How does a binder get a grip on a surface where greasy side chains sit right beside charged ones, many of them on loops? That is the problem posed by this site on an FHA domain-containing protein from Gemmata. Burying a nonpolar group is usually rewarding, but it can also strip water from a polar neighbor, which then needs a new partner. Our binder is a nanobody, and each design mutates the best one so far, called the reference. Every structure and every effect on binding here comes from a computational prediction, with nothing measured.

The target sequence: MNDLEQHAVHQTIPATDPADHQPTAPAVPAVKPKLVVLRGMRIGAEYPVYEGRNVIGRFADKPVDIDLVSQESVEQIWCSRQHAVLVLDDGNVQIEDLNSLNGTWLNGVRVRAGQPRPVKPGDVVQIGTVQMRLMLV

The starting nanobody, our first reference: QVQLQESGGGLVQPGGSLRLSCIASGRTSGVFFTGWFRQVPGKERTFVSGINLGNGILYYVNSVKGRFTISRDRAKNTVYLQMNSLKPEDTAVYYCAAFKRSYDEYYWGQGTQVTVSS

The two are predicted to dock like this:
Amino acid sequence: MNDLEQHAVHQTIPATDPADHQPTAPAVPAVKPKLVVLRGMRIGAEYPVYEGRNVIGRFADKPVDIDLVSQESVEQIWCSRQHAVLVLDDGNVQIEDLNSLNGTWLNGVRVRAGQPRPVKPGDVVQIGTVQMRLMLV
Amino acid sequence: QVQLQESGGGLVQPGGSLRLSCIASGRTSGVFFTGWFRQVPGKERTFVSGINLGNGILYYVNSVKGRFTISRDRAKNTVYLQMNSLKPEDTAVYYCAAFKRSYDEYYWGQGTQVTVSS
């Protein structure tokens, strides 16, 4: 745990510390996976994807790893609280729906609960009305 | 595993201010959310404010917006809750809570008492 950064309420300001860590790293990880918003209220917003499970949804009584609250208006909420999960396993990404109300889509093809699908760099996932591209940079 | 230690509670008059601190220690790798809950005797714990440590999104319940500010200090492994314009209804035990990636329950601190009274 350990990133302490002050922000205004409910903003999509990047959480990354501006500290310069790039020039001193002895070994740079090959990629840093992220989802980049293509369609939503905050186009271009980035959500880091970490090793293991990354739950996509909206905060309720438990947090989610990728919280899409800022991508939908309060009048048109299509993202479920626990909508989908991205699993990163040593460079391999899969997505699975968590019995969402409005579905999860990968390149326009429905993803069902219990049927995880591989996600390649550049693929587009859709969570409710929000579309995001997986980038491995 | 994850150990959380709150501090900064106390007795304050209405309109006053307090700053709560939550220091995390132990196996903190994977913690991506830290927040504050509060509990009035005989009632369930309720969410107050939180921060997603990965993307920096801040969360507040409506009753504290504009009065409370959550923040973090990365070097000290600490999350703060600055509480201004305190009201008697803010009286509660305040708990720090942490949520770890690939885990589906909160880790809790022991709590710190905040009492707002004339």

What does Y106K do in the binder's CDR3 loop? The tyrosine rests against target P63 and hydrogen bonds to the backbone of target D61. Predicted affinity decreases sharply, and the nanobody can no longer be placed with confidence. A flexible, charged lysine is probably a poor substitute for a ring lying against proline.

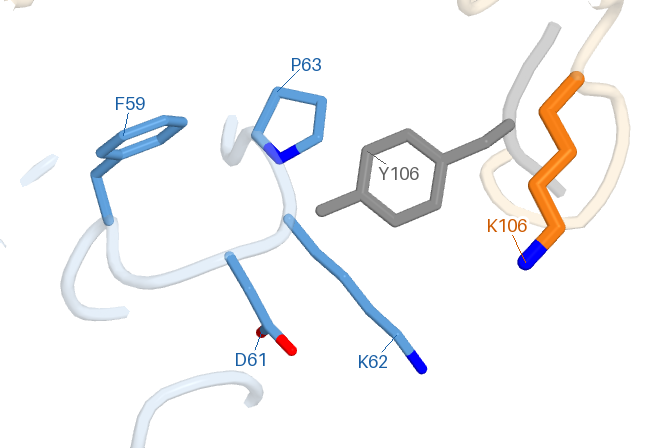
Y106K near target F59, D61, K62 and P63, with the old side chain in gray, the new one in orange and target residues in blue. Throughout, dashed lines are the polar contacts of just the one model drawn; the text counts only contacts that most of the models share.

How about Y106L, which offers a nonpolar side chain where the tyrosine meets target D61 and P63? Again predicted affinity decreases steeply, and no reliable binding geometry emerges. Greasiness alone seems insufficient, so the position may need the ring, the hydrogen bond or both.

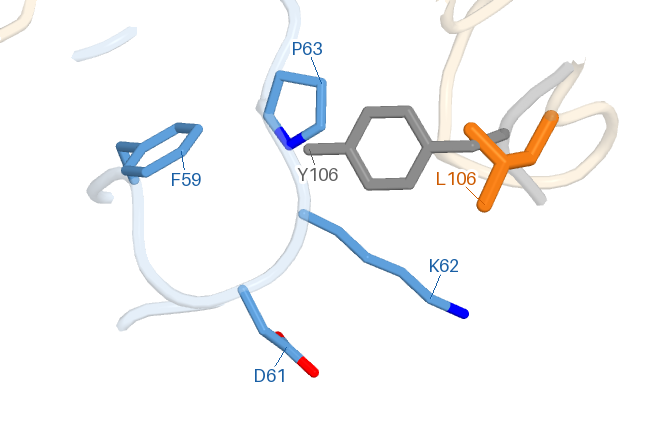
Y106L in an overlay, beside target F59, D61, K62 and P63.

What happens with S29R in CDR1, where the serine makes no lasting contact with the target? Predicted affinity is essentially unchanged, and the reference stays. The binder shifts, but the arginine finds no consistent partner either, suggesting that this position lies outside the working interface.

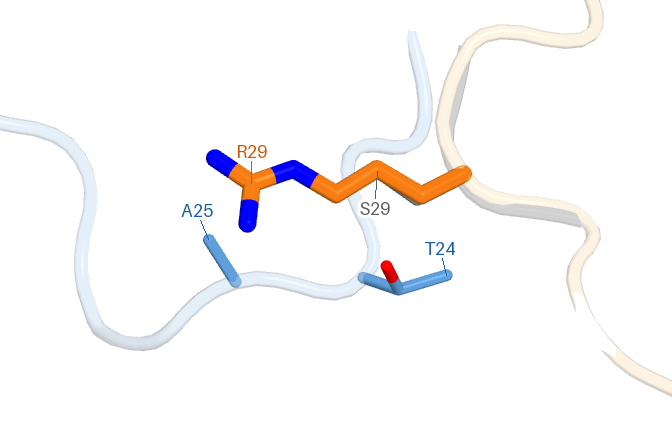
S29R near target T24 and A25, with the two binders superimposed.

Does L58K in CDR2 make a difference, given that the leucine only grazes target H10? Predicted affinity holds level, so the mutation is not kept. In a shifted arrangement, K58 forms a hydrogen bond with target T12, backbone to backbone, and binder K65 leans on target H10. New contacts evidently need not add up to a net gain.

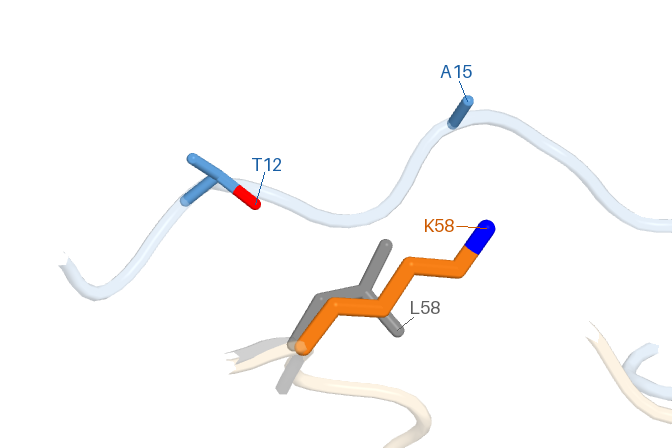
L58K near target T12 and A15, with the two binders superimposed.

What comes of F33L in CDR1, whose phenylalanine sits against target F59 and P63? There is a large decrease in predicted affinity, and the binder's placement becomes uncertain. Leucine is smaller and lacks a flat face, so it probably cannot cover the target's phenyl and proline rings in the same way.

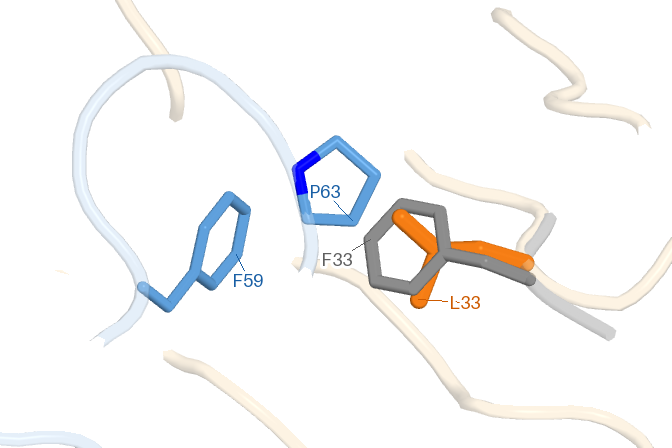
F33L beside target F59 and P63.

What if Y106W replaces the tyrosine that touches target P63 and bonds to the backbone of target D61? Predicted affinity increases, making this the new reference. W106 keeps the proline contact without the hydrogen bond. As the binder resettles, its N52 gains hydrogen bonds to the backbone of target V64 and D65, while its D104 gives up a backbone hydrogen bond to target K62 and lies against that residue instead. Taken with the lysine and leucine results, this suggests that the aromatic face is what matters at 106.

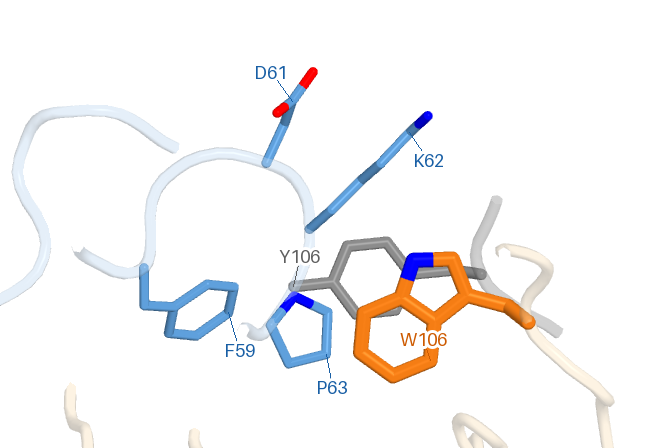
Y106W with target F59, D61, K62 and P63.

How does the binder respond to F99I in CDR3, where the phenylalanine presses on target K62 and P63? Predicted affinity decreases greatly. Isoleucine reaches only the proline, the binder moves, and both the N52 hydrogen bonds and the packing of binder R101 against target R53 disappear. The ring may help hold the orientation on which those other contacts depend.

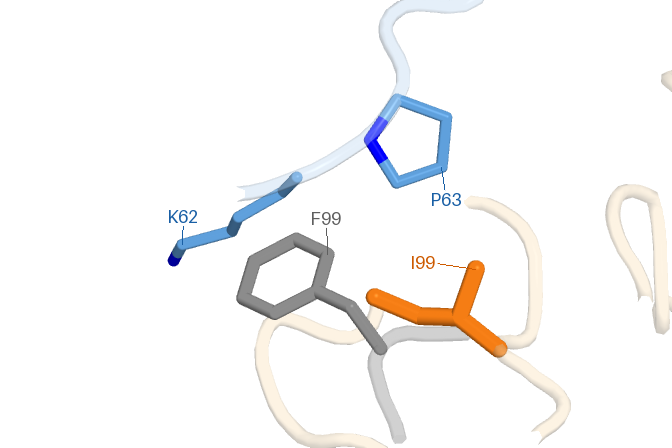
F99I next to target K62 and P63.

What does reversing a CDR3 charge with D104R do? The aspartate lies against target K62 and forms a salt bridge with it. Predicted affinity increases, and the mutation joins Y106W in the reference. The arginine takes different partners, pairing with target D65 and lying along target V55. Its length probably lets it combine nonpolar contact with a charge suited to this acidic stretch of the target.

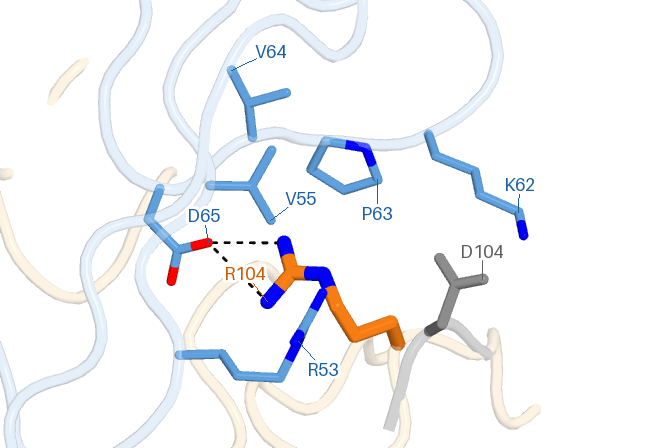
D104R among target R53, V55, K62, P63, V64 and D65.

What about F32D and F33I together in CDR1? The first phenylalanine covers target P63, V64 and D65, and the second meets target F59 and P63. Predicted affinity decreases drastically, leaving no trustworthy picture of the complex. The mutations cannot be judged separately, though removing both rings and putting an acid near target D65 are plausible costs.

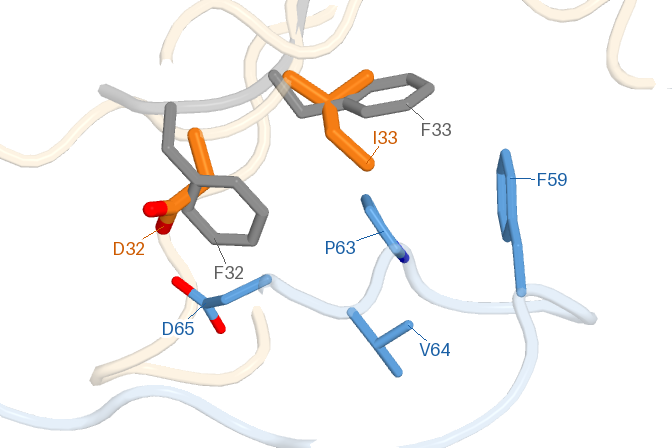
F32D and F33I in an overlay, with target F59, P63, V64 and D65.

Does one extra methylene matter, as in N55Q in CDR2? The asparagine only brushes target P48 and D65. Predicted affinity increases, and this design becomes the reference. Glutamine nestles against target Y47, I66 and D67 and hydrogen bonds to the D67 backbone. The accompanying shift brings binder I57 onto target D67 and costs binder G54 a backbone hydrogen bond with target Y50. The added reach apparently delivers the same amide to a place where it is more useful.

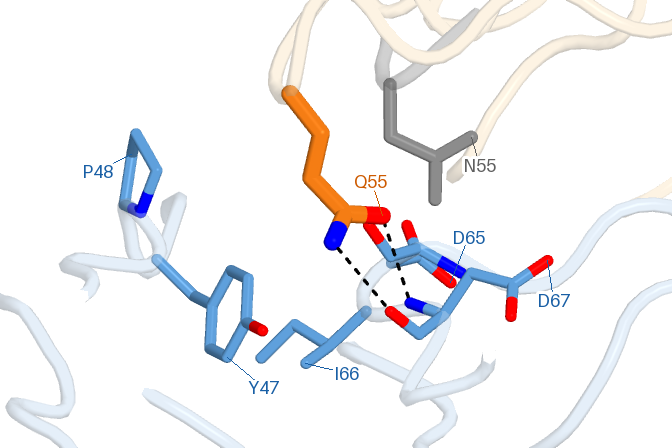
N55Q with target Y47, P48, D65, I66 and D67.

What happens when F33W enlarges the ring that contacts target F59 and P63? Predicted affinity stays about the same, and the reference keeps phenylalanine. The binder adjusts, and tryptophan engages the same partners. The patch seems to accept a larger aromatic without rewarding the extra surface.

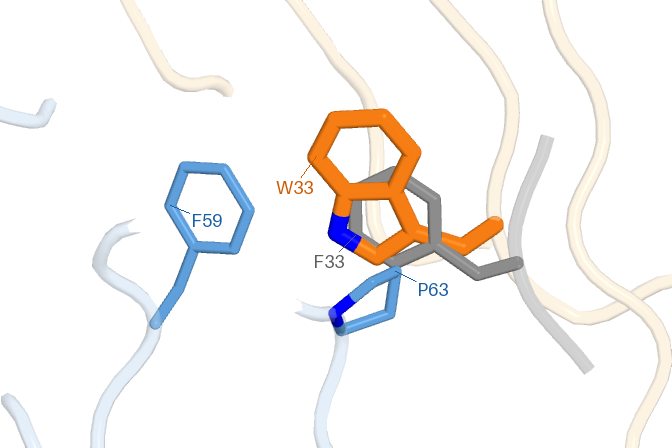
F33W alongside target F59 and P63.

And G56A in CDR2, at a glycine that just skims target P14? Predicted affinity shows no real change, so the mutation is set aside. Alanine makes only glancing contact with target T12 and I13, and binder I57 slips off target D67. A methyl group appears to have little to do here.

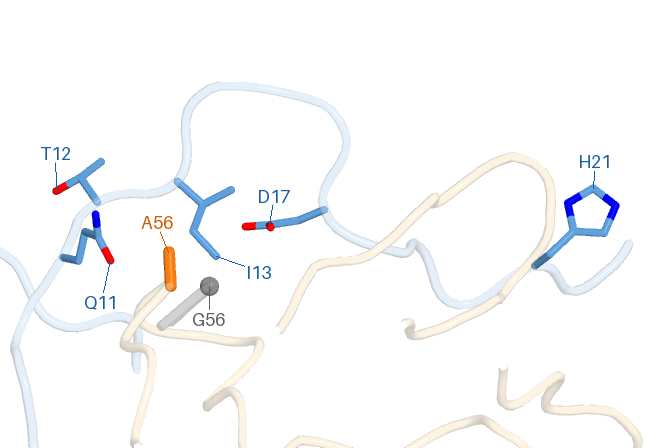
G56A near target Q11, T12, I13, D17 and H21.

What is the effect of Y59L in CDR2? This binder tyrosine lies against target F59 and D67 and hydrogen bonds to the latter. Predicted affinity decreases by a wide margin. Leucine retains target F59 but loses D67, and the displaced binder also loses the I57 contact with D67 and a salt bridge from its R74 to target D20. Tyrosine probably suits this spot because it serves a nonpolar neighbor and a polar one at once.

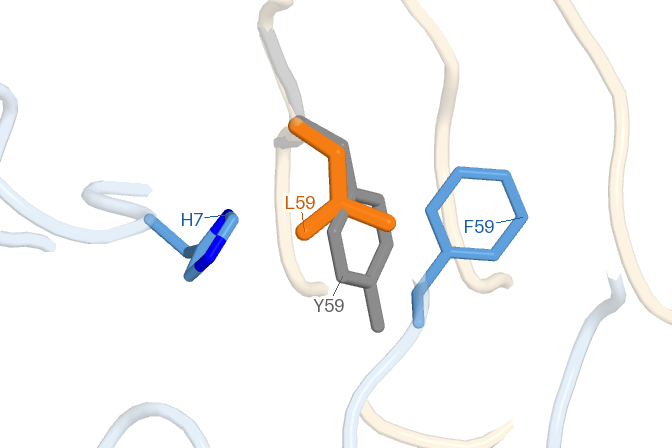
Y59L near target H7 and F59, with the two binders superimposed.

How does a ring fare in R104F, replacing the arginine that touches target V55 and pairs with target D65? Predicted affinity decreases. The phenylalanine scarcely reaches target K62, and the binder shifts, taking its I57 away from target D67. The likely explanation is that a salt bridge has been given up with almost no packing in return.

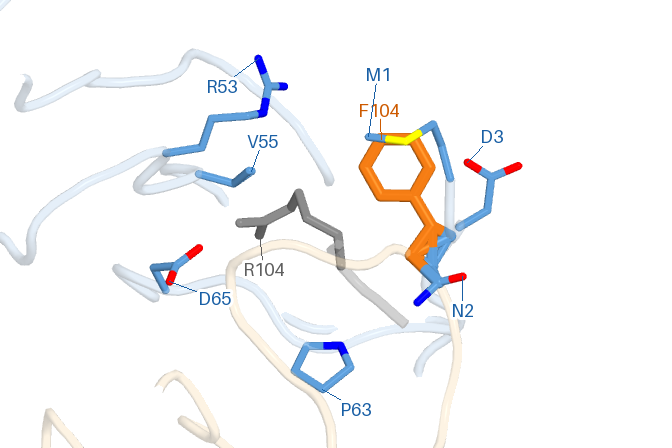
R104F with target residues including R53, V55, P63 and D65.

What follows from combining I57F and R101E? The CDR2 isoleucine contacts target D67, while the CDR3 arginine lies against target Y50 and R53 and forms a salt bridge with target D65. The result is a steep decrease in predicted affinity. F57 moves to target Y47, and E101 touches target R53 and bonds to its backbone but sits close to the negative D65. In the shifted complex, binder R104 gains a hydrogen bond to the target P63 backbone, binder Q55 loses its packing with target D67, and the binder's R74 salt bridge breaks. Charge repulsion is a reasonable suspect, but this design cannot separate the two mutations.

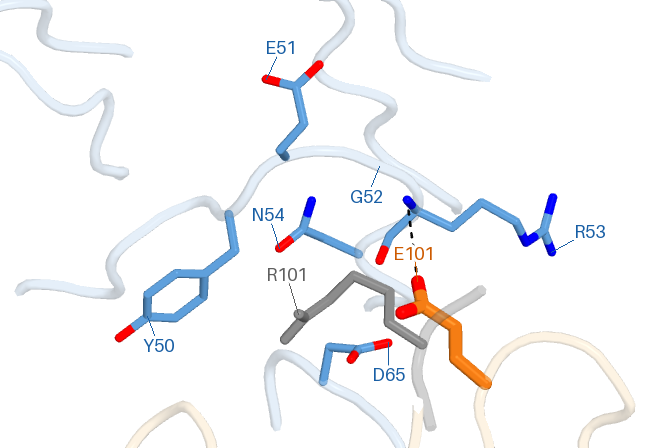
R101E among target Y50, E51, G52, R53, N54 and D65.

What does F33H, a smaller and more polar ring, do where phenylalanine meets target F59 and P63? Predicted affinity decreases. Histidine keeps both partners, although the binder moves and its R74 parts from target D20. The pattern at 33 suggests that a flat ring preserves the fit, which leucine does not, and that a larger, less polar ring serves best.

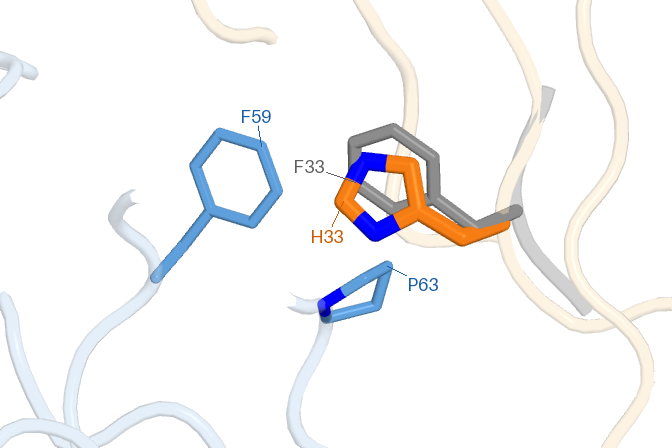
F33H beside target F59 and P63, with the two binders superimposed.

What about pairing G56N with I57L in CDR2? The glycine hardly meets target P14, and the isoleucine rests on target D67. Predicted affinity increases, and both mutations enter the reference. N56 has no stable partner, while L57 touches target V9 as well as D67. The binder also repositions, bringing framework F47 against target L4 and framework V61 against target D3. Broader contact with the target's N-terminal segment may explain the gain, but neither mutation can take sole credit, since replacing a glycine can reshape a loop without touching the target.

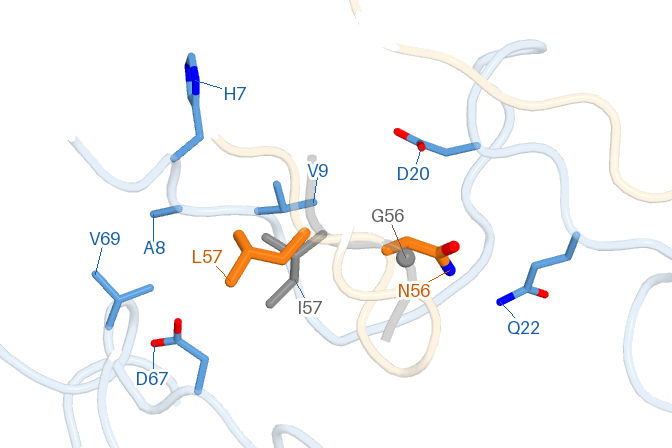
G56N and I57L with target residues including H7, A8, V9, D67 and V69.

What does R101E do alone, replacing the arginine that spans target Y50 and R53 and pairs with target D65? Predicted affinity decreases severely. Those contacts vanish and the glutamate lies near the like charge of D65, which a new hydrogen bond from binder R104 to the target P63 backbone does not offset. This mutation is thus enough to cause a large predicted loss, probably through repulsion together with lost packing.

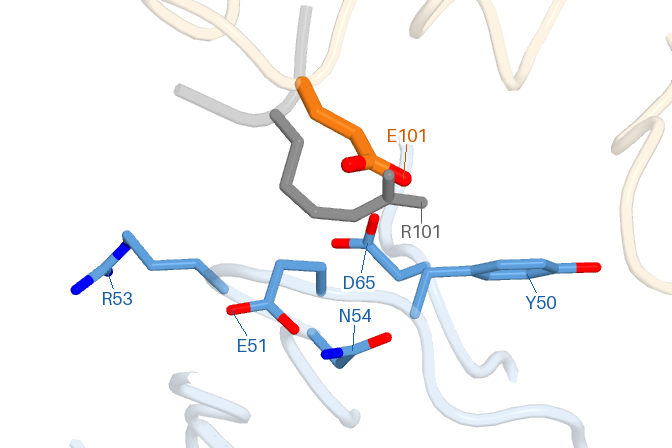
R101E beside target Y50, E51, R53, N54 and D65.

The best design overall carries N55Q, G56N, I57L, D104R and Y106W. Its predicted affinity is far higher than that of the starting nanobody, and its interface is modelled with confidence.

Its sequence: QVQLQESGGGLVQPGGSLRLSCIASGRTSGVFFTGWFRQVPGKERTFVSGINLGQNLLYYVNSVKGRFTISRDRAKNTVYLQMNSLKPEDTAVYYCAAFKRSYREWYWGQGTQVTVSS

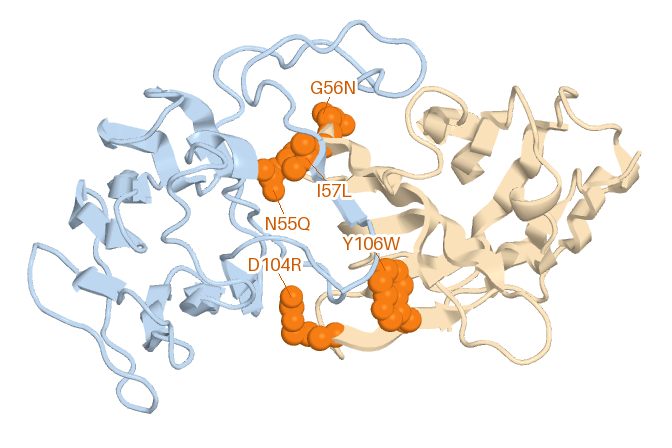
The whole final complex, with the target in pale blue, the binder in pale orange and side chains that differ from the start as orange spheres.

The predictions favor a binder that surrounds the target's F59 and P63 with aromatic rings. That means phenylalanine or tryptophan at binder position 33, phenylalanine at 99 and tryptophan in preference to tyrosine at 106. Binder F32 belongs to the same cluster, though it is never tested alone. Next door, target D65 is best met by arginines at binder 101 and 104, which supply both positive charge and packing.

Around target D67, the favored binder residues are glutamine at 55 and tyrosine at 59, each combining close contact with a hydrogen bond, along with N56 and L57 as a pair. Binder N52 bonds to the target backbone, and framework residues extend the interface to the target's N-terminal segment. The predictions argue against aliphatic replacements for the rings at binder 33, 59, 99 and 106, against histidine at 33 or lysine at 106, and against trading away either arginine at 101 or 104, above all for an acid facing target D65.